Target, the hydrogenase maturation protease of Clostridium tarantellae: MEALIMIKVFGMGDFSLGDDSIGARTIEYLKDEIENLSQTVKVIIGSREEKNYFEEINKDDFIIIVDSGSFGKKIGGITNISLVQCDNLINGNYNLEKESFINVLRKDYRHIKGVLIAIEVMNIQKQAHLSIEIQKCFDKICKRVLDIIKYLVKISS

Starting design, a 67-residue minibinder: MSVKSFENAIVLQDDEVDGAFEYLMELLEKKGVDPSKWAEGDLSDLSPEELEEIVEELKKYIEEKEQ

Predicted complex (target, then binder):
């Protein structure tokens, strides 16, 4: 009996660190729409400190990670990268000091397939809300992220 | 640069050019490659020449839209 292949959508970020939370907040906002795409789609909202996420990932799962990023682009801009290709960006000075969900996946779980959807932010500050700059484009971010996820779910089914 | 290819994969930044992500998927389909292969980071079914053609088409698309 073959295991069901799941698509797991992770919204990552720390809700106490302002724009660091953009991934988690975006996916929290979209959760019902995302899970309604298919019975094989599950949303996980996560803190960077929780390590049990890896126990929830099966080897044939397709992983979509929505997180904040810093790629030198316009605030609220979106970068789409396969997990395999994150190796080239991490080694190319993409914040190697950061212990991130993706860094652990690429280091210890190299067989996992998926895509990073990185939302551009400028500053990480201790505050419980998104910056004004991100708030102004939050609806646009959510619409674009949802469109990308819909497409990834379609092609991974 | 908004388009880059290496090790049988294409990195695409979507925030400055409407429709570039969807256009990449169309180009892959025209070459007979399932778009899921891009998401898996495995475009090894494309020859280096075919990959370069896709990259050049994306660069043209992006340049036209940025004007």
């Amino acid at each position: 009996m073959e295991a069901l292949i799941m698509i797991k959508v992770f919204g990552m970020g720390d809700f106490s660190l302002g724009d660091d939370s953009i991934g988690a907040r975006t996916i929290e906002y979209l959760k019902d729409e995302i899970e309604n795409l298919s019975q094989t789609v599950k949303v996980i909202i996560g803190s960077r400190e929780e390590k049990n996420y890896f126990e929830e990932i099966n080897k044939d799962d397709f992983i979509i990670i929505v997180d904040s990023g810093s790629f030198g682009k316009k605030i609220g801009g979106i970068t789409n990268i396969s997990l395999v290709q994150c190796d080239n960006l991490i080694n190319g000075n993409y914040n190697l000091e950061k212990e991130s969900f993706i860094n652990v996946l690429r280091k210890d779980y190299r067989h996992i397939k998926g895509v990073l959807i990185a939302i551009e932010v400028m500053n990480i500050q201790k505050q419980a809300h998104l910056s004004i700059e991100i708030q102004k484009c939050f609806d646009k971010i959510c619409k674009r992220v949802l469109d990308i996820i819909k497409y990834l779910v379609k092609i991974s089914s | 640069m908004s388009v880059k290819s290496f090790e049988n994969a294409i990195v695409l930044q979507d925030d400055e050019v409407d429709g570039a992500f969807e256009y990449l998927m169309e180009l892959l389909e025209k070459k007979g490659v399932d778009p899921s292969k891009w998401a898996e980071g495995d475009l090894s079914d494309l020859s280096p020449e075919e990959l370069e053609e896709i990259v050049e088409e994306l660069k043209k698309y992006i340049e036209e839209k940025e004007q």

The site on the target includes a strand running from G76 to S82, followed by a helix bearing Q85, N88 and L89. Another helix presents R144, D147, I148, Y151, L152 and I155. F62 and V115 add nonpolar surface from other strands, while K73, K74 and K113 supply positive charge from loops.

All structures and binding changes described here are computational predictions, with no experimental observation behind them. Each variant mutates the best binder so far, called the parent, and is compared with it.

## Variant 1: W38P

What happens when W38P puts a proline into the binder's second helix?

Result: Predicted affinity falls, and W38 stays. Neither design settles into a reliable position on the target, so contacts cannot explain the difference. Proline lacks the amide hydrogen used in helical hydrogen bonds and may disturb the fold.

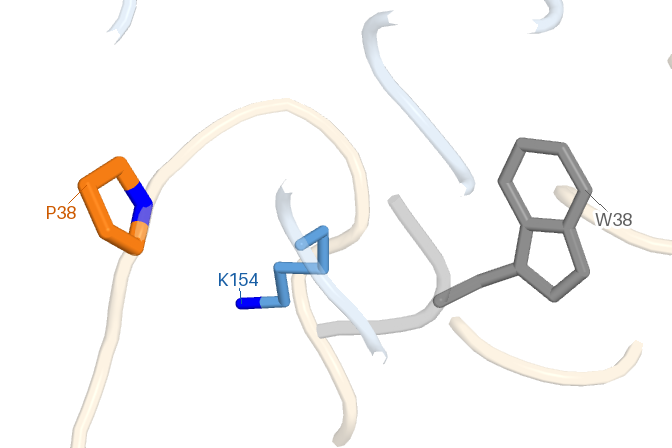
W38P near target K154, with the parent superposed on the variant, the old side chain in gray, the new in orange and target residues in blue. The close-ups each come from a single predicted structure, whose polar contacts are dashed; the text goes by what most predictions agree on, which may be fewer bonds.

## Variant 2: M25I

Does it matter if M25I trades a flexible side chain in the first helix for a branched one?

Result: Predicted affinity is essentially unchanged, so the starting design remains the parent. Both residues are nonpolar and similar in size, and the binder's placement is uncertain with either.

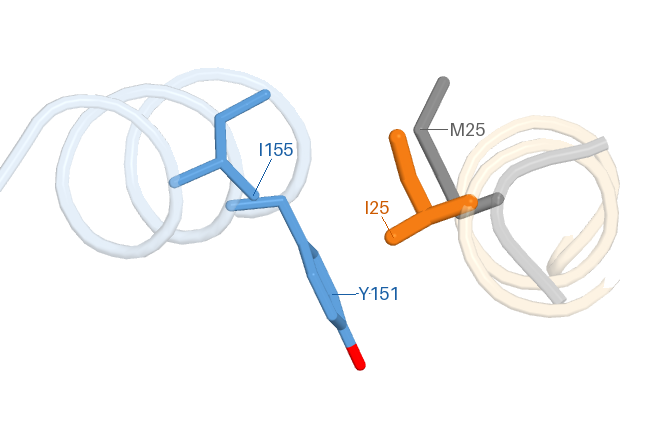
M25I beside target Y151 and I155.

## Variant 3: E16D

What comes of E16D, which shortens an acidic loop residue by one carbon?

Result: Predicted affinity rises, and this variant becomes the parent. The binder now takes a well-defined position, with D16 resting against target K74 and forming salt bridges to target K74 and K140. The shorter side chain may hold its charge more suitably between the lysines, although there are no dependable E16 contacts for comparison.

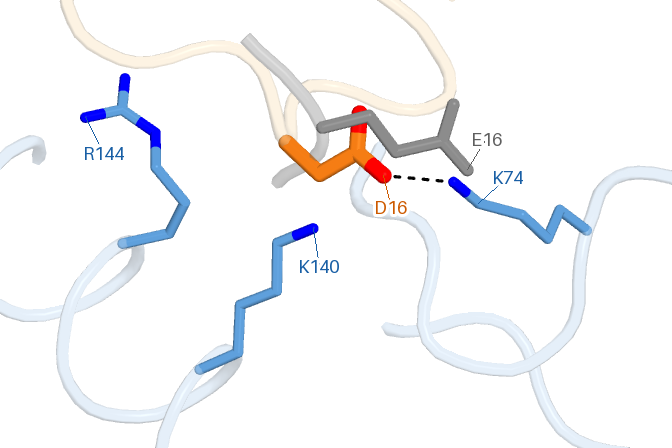
E16D in superposed binders, with target K74, K140 and R144.

## Variant 4: F6H and L12Q

How does the binder respond to more polar strands, with F6H in the first and L12Q in the second?

Result: Predicted affinity falls sharply, and both mutations are dropped. In the parent, F6 lies against target N88 and L89, while L12 pairs backbone to backbone with target N80. The variant cannot be placed with confidence. Lost nonpolar packing is a plausible cause, but the two effects cannot be separated.

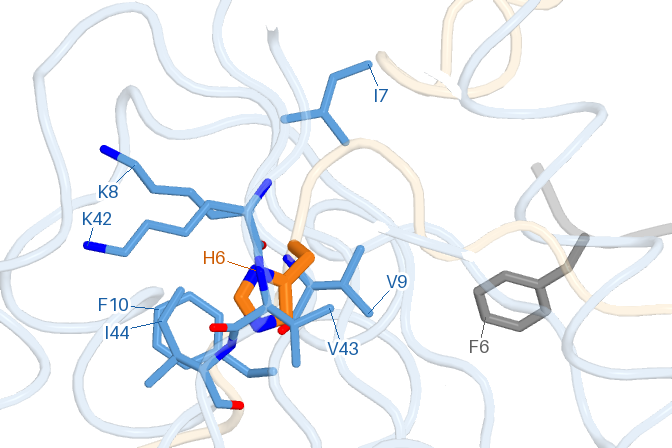
F6H superposed on the parent's pose, with target I7 to F10 and K42 to I44.

## Variant 5: D14E and V17G

What if D14E lengthens an acid in the second strand while V17G removes a loop side chain?

Result: The pair raises predicted affinity, and both are carried forward. Binder position 14 keeps its backbone hydrogen bond to target I78 and exchanges packing against target K73 for a salt bridge with target R144. Binder S2 gains a hydrogen bond to that same K73. Position 17 only grazes target R144 before and after. Glutamate's longer reach could explain the gain, but glycine's flexibility may contribute too.

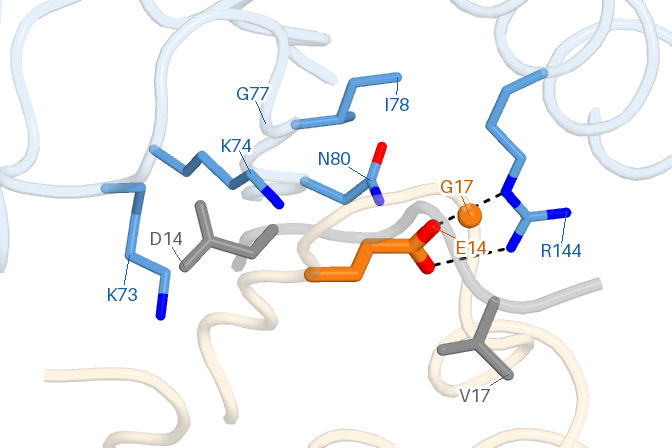
D14E and V17G with target K73, K74, I78, N80 and R144.

## Variant 6: G17W

How does the same loop position take the largest side chain, in G17W?

Result: Predicted affinity falls, so G17 is kept. Glycine's faint contact with target R144 disappears, and tryptophan finds no lasting partner. The loop probably has little use for bulk here and may prefer the backbone angles that glycine allows.

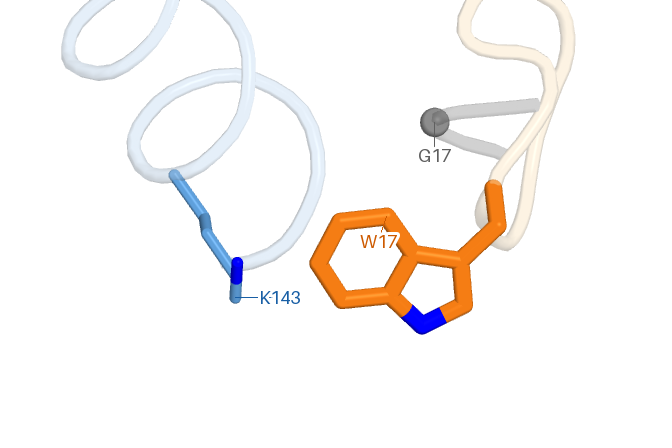
G17W in superposed binders, near target K143.

## Variant 7: W38S

What follows when W38S replaces the second helix's indole ring with a small hydroxyl side chain?

Result: There is a fall in predicted affinity, and the parent stands. W38 sits against target N80 and V115, whereas serine makes no consistent contact. Binder S2 also loses its bond to target K73. New contacts from binder E14 to target N80 and binder E22 to target Y151 apparently cannot make up for the missing ring.

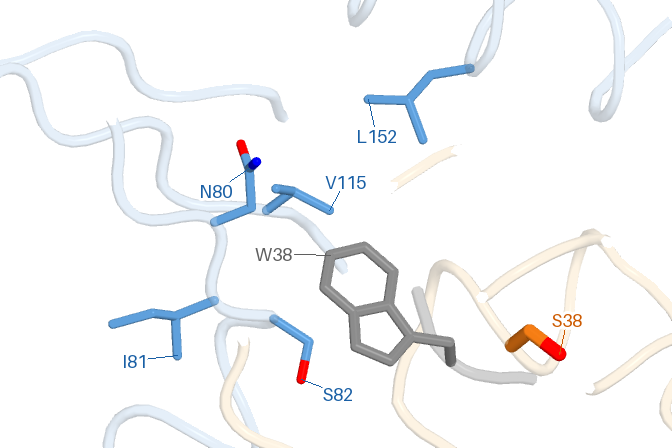
W38S with target N80, I81, S82, V115 and L152.

## Variant 8: A9G

How much does one methyl group matter when A9G removes it from the second strand?

Result: Predicted affinity rises sharply, giving a new parent. A9 presses against target Q85, which glycine only brushes. Elsewhere, binder W38 gains packing against target I81, and the backbone of binder G41 forms a hydrogen bond to target Q85. Removing the methyl may let the binder seat more closely, so that giving up a local contact improves others.

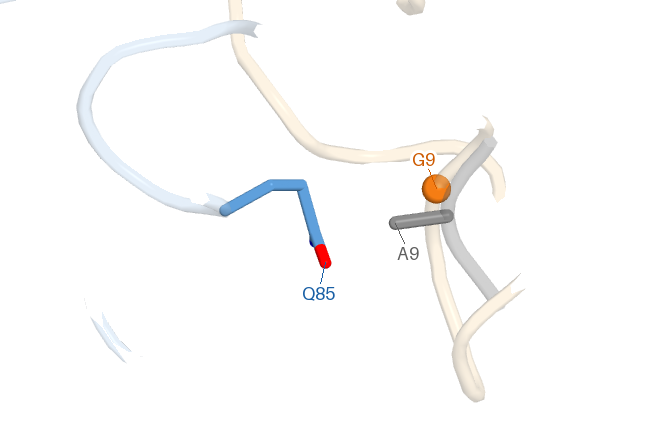
A9G beside target Q85.

## Variant 9: E22Y

What is the effect of E22Y, which exchanges a charge in the first helix for an aromatic ring?

Result: Predicted affinity rises, and Y22 joins the parent. The E22 salt bridge to target R144 gives way to packing against target Y151 and a hydrogen bond to the backbone of target D147. Tyrosine seems to suit this helix by using both ring and hydroxyl. Binder E14 also loses its salt bridge to target R144, but the backbones of binder E14 and D15 now bond to that arginine, and D15 bonds to the backbone of target K74.

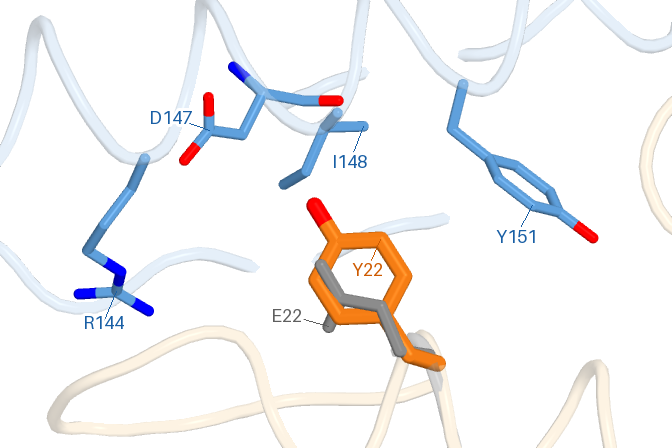
E22Y with target R144, D147, I148 and Y151.

## Variant 10: M25E

One helical turn along, what does M25E do by introducing a negative charge?

Result: Predicted affinity falls steeply, and M25 is retained. Methionine lies against target Y151, while the glutamate variant has no well-defined placement. A carboxylate is costly to remove from water, so this position likely needs nonpolar character. That fits the neutral outcome of M25I, though in an earlier parent.

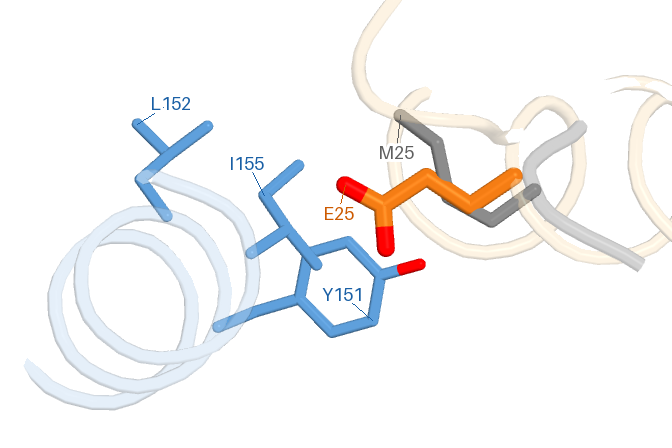
M25E superposed on the parent's pose, with target Y151, L152 and I155.

## Variant 11: A39V

What do two extra methyl groups bring to the second helix in A39V?

Result: They bring a large fall in predicted affinity, and A39 stays. Alanine touches target F62. Valine reaches target V115 as well, but binder P35 loses its contact with target Y151. The branched side chain may wedge the helix out of place, and valine also favors helices less than alanine does.

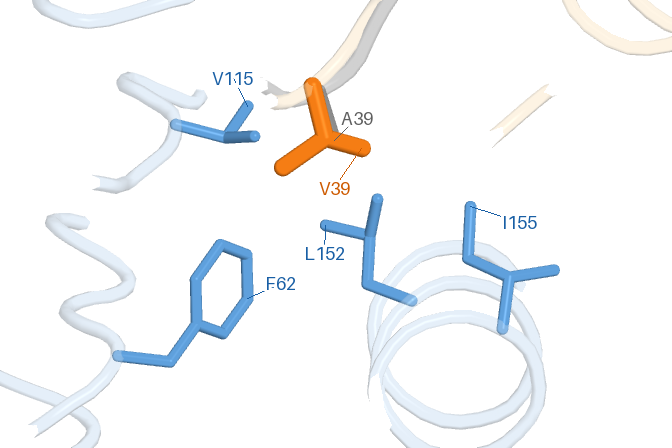
A39V among target F62, V115, L152 and I155.

## Variant 12: W38T

How does threonine, small and branched, fare in the second helix with W38T?

Result: Predicted affinity falls far below the parent's, so the mutation is discarded. W38 covers target N80, I81 and V115, and with threonine the binder's position becomes uncertain. Proline, serine and threonine all fare worse than tryptophan, suggesting that its broad ring is an anchor.

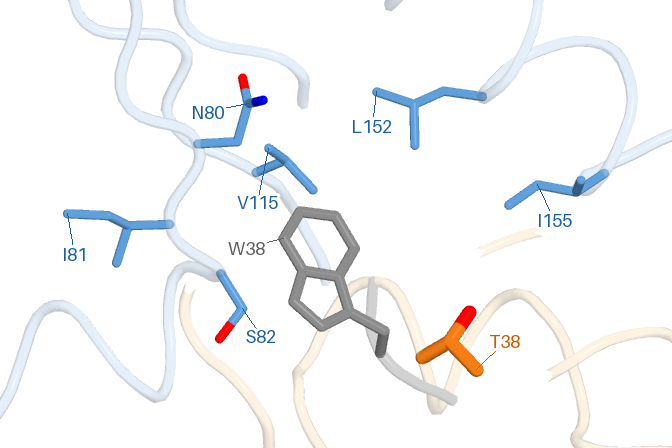
W38T with target N80, I81, S82, V115, L152 and I155.

## Variant 13: G9L and P35F

What happens when G9L in the second strand and P35F in the second helix both add nonpolar bulk?

Result: Predicted affinity falls heavily, and neither is kept. L9 loses glycine's light touch on target Q85. P35 contacts target Y151 and I155, whereas F35 meets target F62, L152 and I155. The binder shifts: its I10 gains packing against target F71 and I81, but its V11 leaves target I81 and its L12 loses the backbone bond to target N80. Disturbed strand pairing may outweigh the new packing, and either mutation could be responsible.

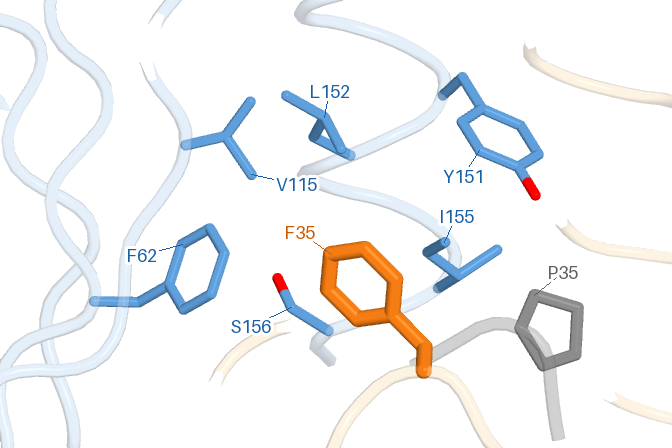
P35F with target F62, V115, Y151, L152 and I155.

## Variant 14: E40W

Does replacing an acid in the second helix with tryptophan, E40W, make a difference?

Result: Predicted affinity holds about level, and the parent keeps E40. Glutamate both lies against target K113 and forms a salt bridge with it. Tryptophan preserves only the packing, and binder P35 loses contact with target Y151. Either the salt bridge contributes little, as is common for exposed pairs, or the ring compensates.

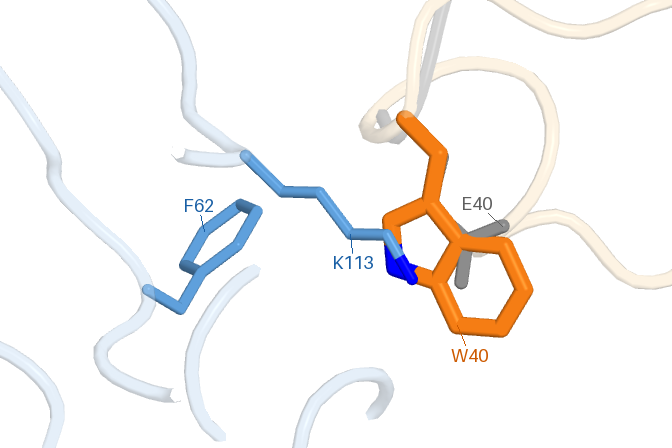
E40W beside target F62 and K113.

## Variant 15: V11M and A39F

What if two nonpolar residues grow together, through V11M in the second strand and A39F in the second helix?

Result: The fall in predicted affinity is large, and the parent is unchanged. M11 keeps valine's contact with target I81 and adds target T79, while F39 extends beyond target F62 to V115, L152 and I155. Despite further gains elsewhere, binder S2, D18 and P35 lose interactions with target K73, R144 and Y151, respectively. Crowding at position 39 would agree with A39V, though V11M may share the cost.

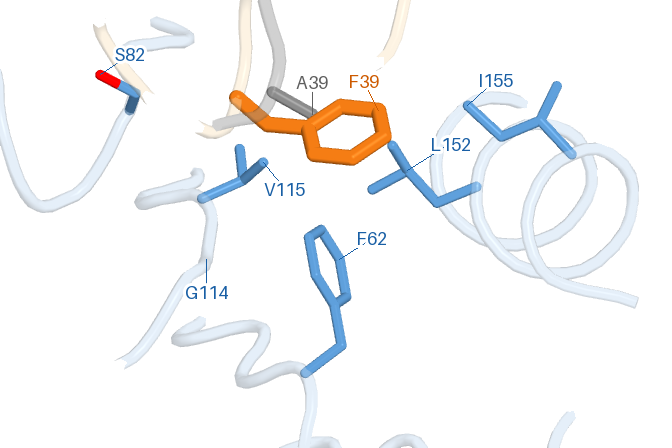
A39F among target F62, S82, V115, L152 and I155.

## Variant 16: F6L

How does the first strand respond to F6L, which stays nonpolar but removes the ring?

Result: Predicted affinity falls markedly, so F6 remains. Phenylalanine rests against target N88, while leucine meets target Q85, to which the backbone of binder E7 now bonds. Farther away, binder D18 loses its packing and salt bridge with target R144, and binder F21 leaves target N80. The ring may help orient the whole binder.

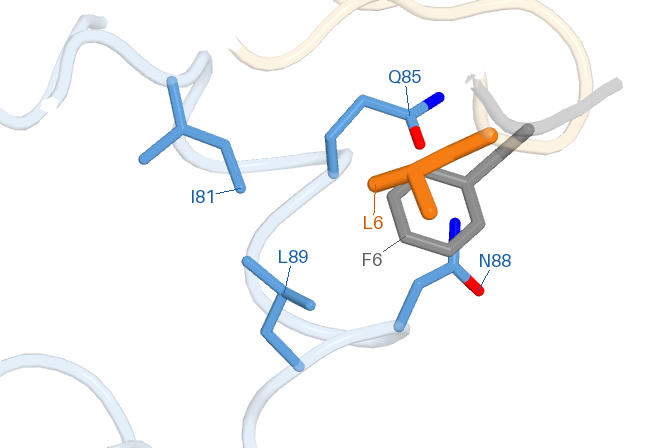
F6L with target I81, Q85, N88 and L89.

## Variant 17: L12S and E29Y

What comes of combining L12S in the second strand with E29Y in the first helix?

Result: Predicted affinity falls a long way, and both are set aside. In the parent, L12 shares a backbone hydrogen bond with target N80, and E29 scarcely reaches target Y151. The variant has no reliable placement. Serine could make the same backbone bond, so leucine's side chain may steady the strand, but L12 is never mutated alone.

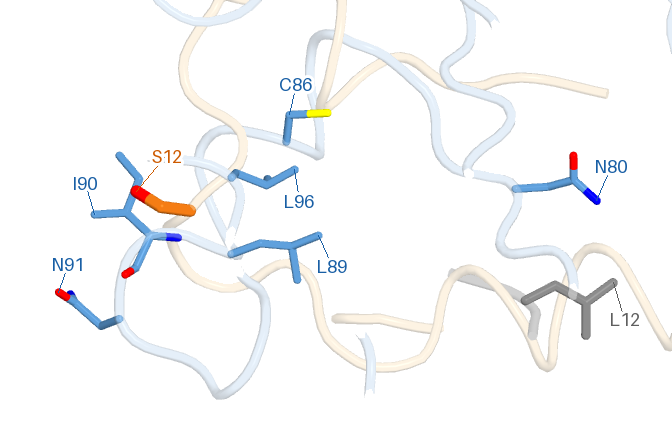
L12S superposed on the parent's pose, with target N80, C86, L89, I90, N91 and L96.

## Variant 18: E14I

What does E14I do by putting a nonpolar, strand-favoring residue in the second strand?

Result: Predicted affinity falls substantially, and E14 is kept. Backbone pairing with target I78 survives, but the backbones of binder positions 14 and 17 both lose their bonds to target R144. Binder Q13 loses its hydrogen bond to target T79, and binder D18 its packing against target I148. An acid here may help hold the arginine near the loop even without a direct salt bridge.

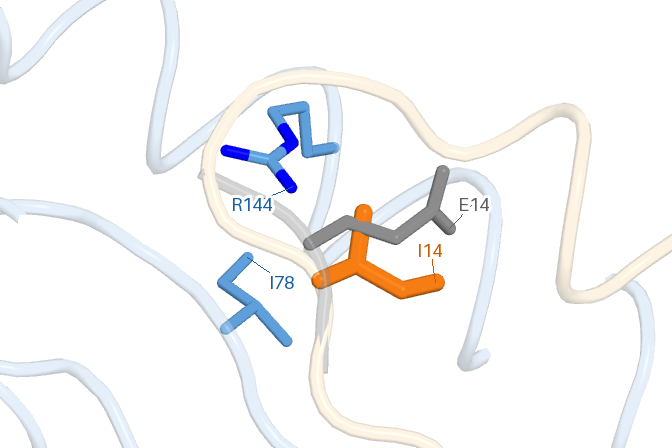
E14I beside target I78 and R144.

## The final design

The best design is variant 9, carrying A9G, D14E, E16D, V17G and E22Y. Its predicted affinity is far above that of the starting design, and its interface is modelled with confidence.

Final sequence: MSVKSFENGIVLQEDDGDGAFYYLMELLEKKGVDPSKWAEGDLSDLSPEELEEIVEELKKYIEEKEQ

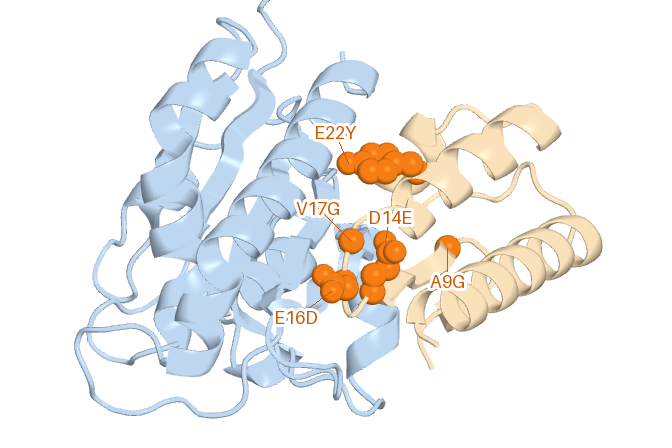
The final complex, with the target in pale blue, the binder in pale orange and side chains that differ from the start as orange spheres.

## What this target wants

The predictions favor a binder strand that pairs with target N80 and I78 through the backbones of positions 12 and 14, with binder V11 against target I81. Next to it they favor an acidic, flexible stretch, in which binder E14, D15, G17 and D18 engage the positive patch of target K73, K74 and R144. Aspartate is preferred to glutamate at binder position 16, although its early salt bridges do not persist in the final model.

The favored packing uses aromatic side chains: binder F6 against target N88, W38 against target N80, I81 and V115, and F21 and Y22 against target Y151, supported by a nonpolar M25. Small residues are preferred at two binder positions, glycine at 9 and alanine at 39, while position 40 appears more tolerant.

The predictions argue against shrinking binder residues 6 or 38, putting an acid at 25, making 14 nonpolar, or adding bulk at 9, 17 or 39. Extra local contact appears worthwhile only when the strand pairing and the surrounding anchors stay in place.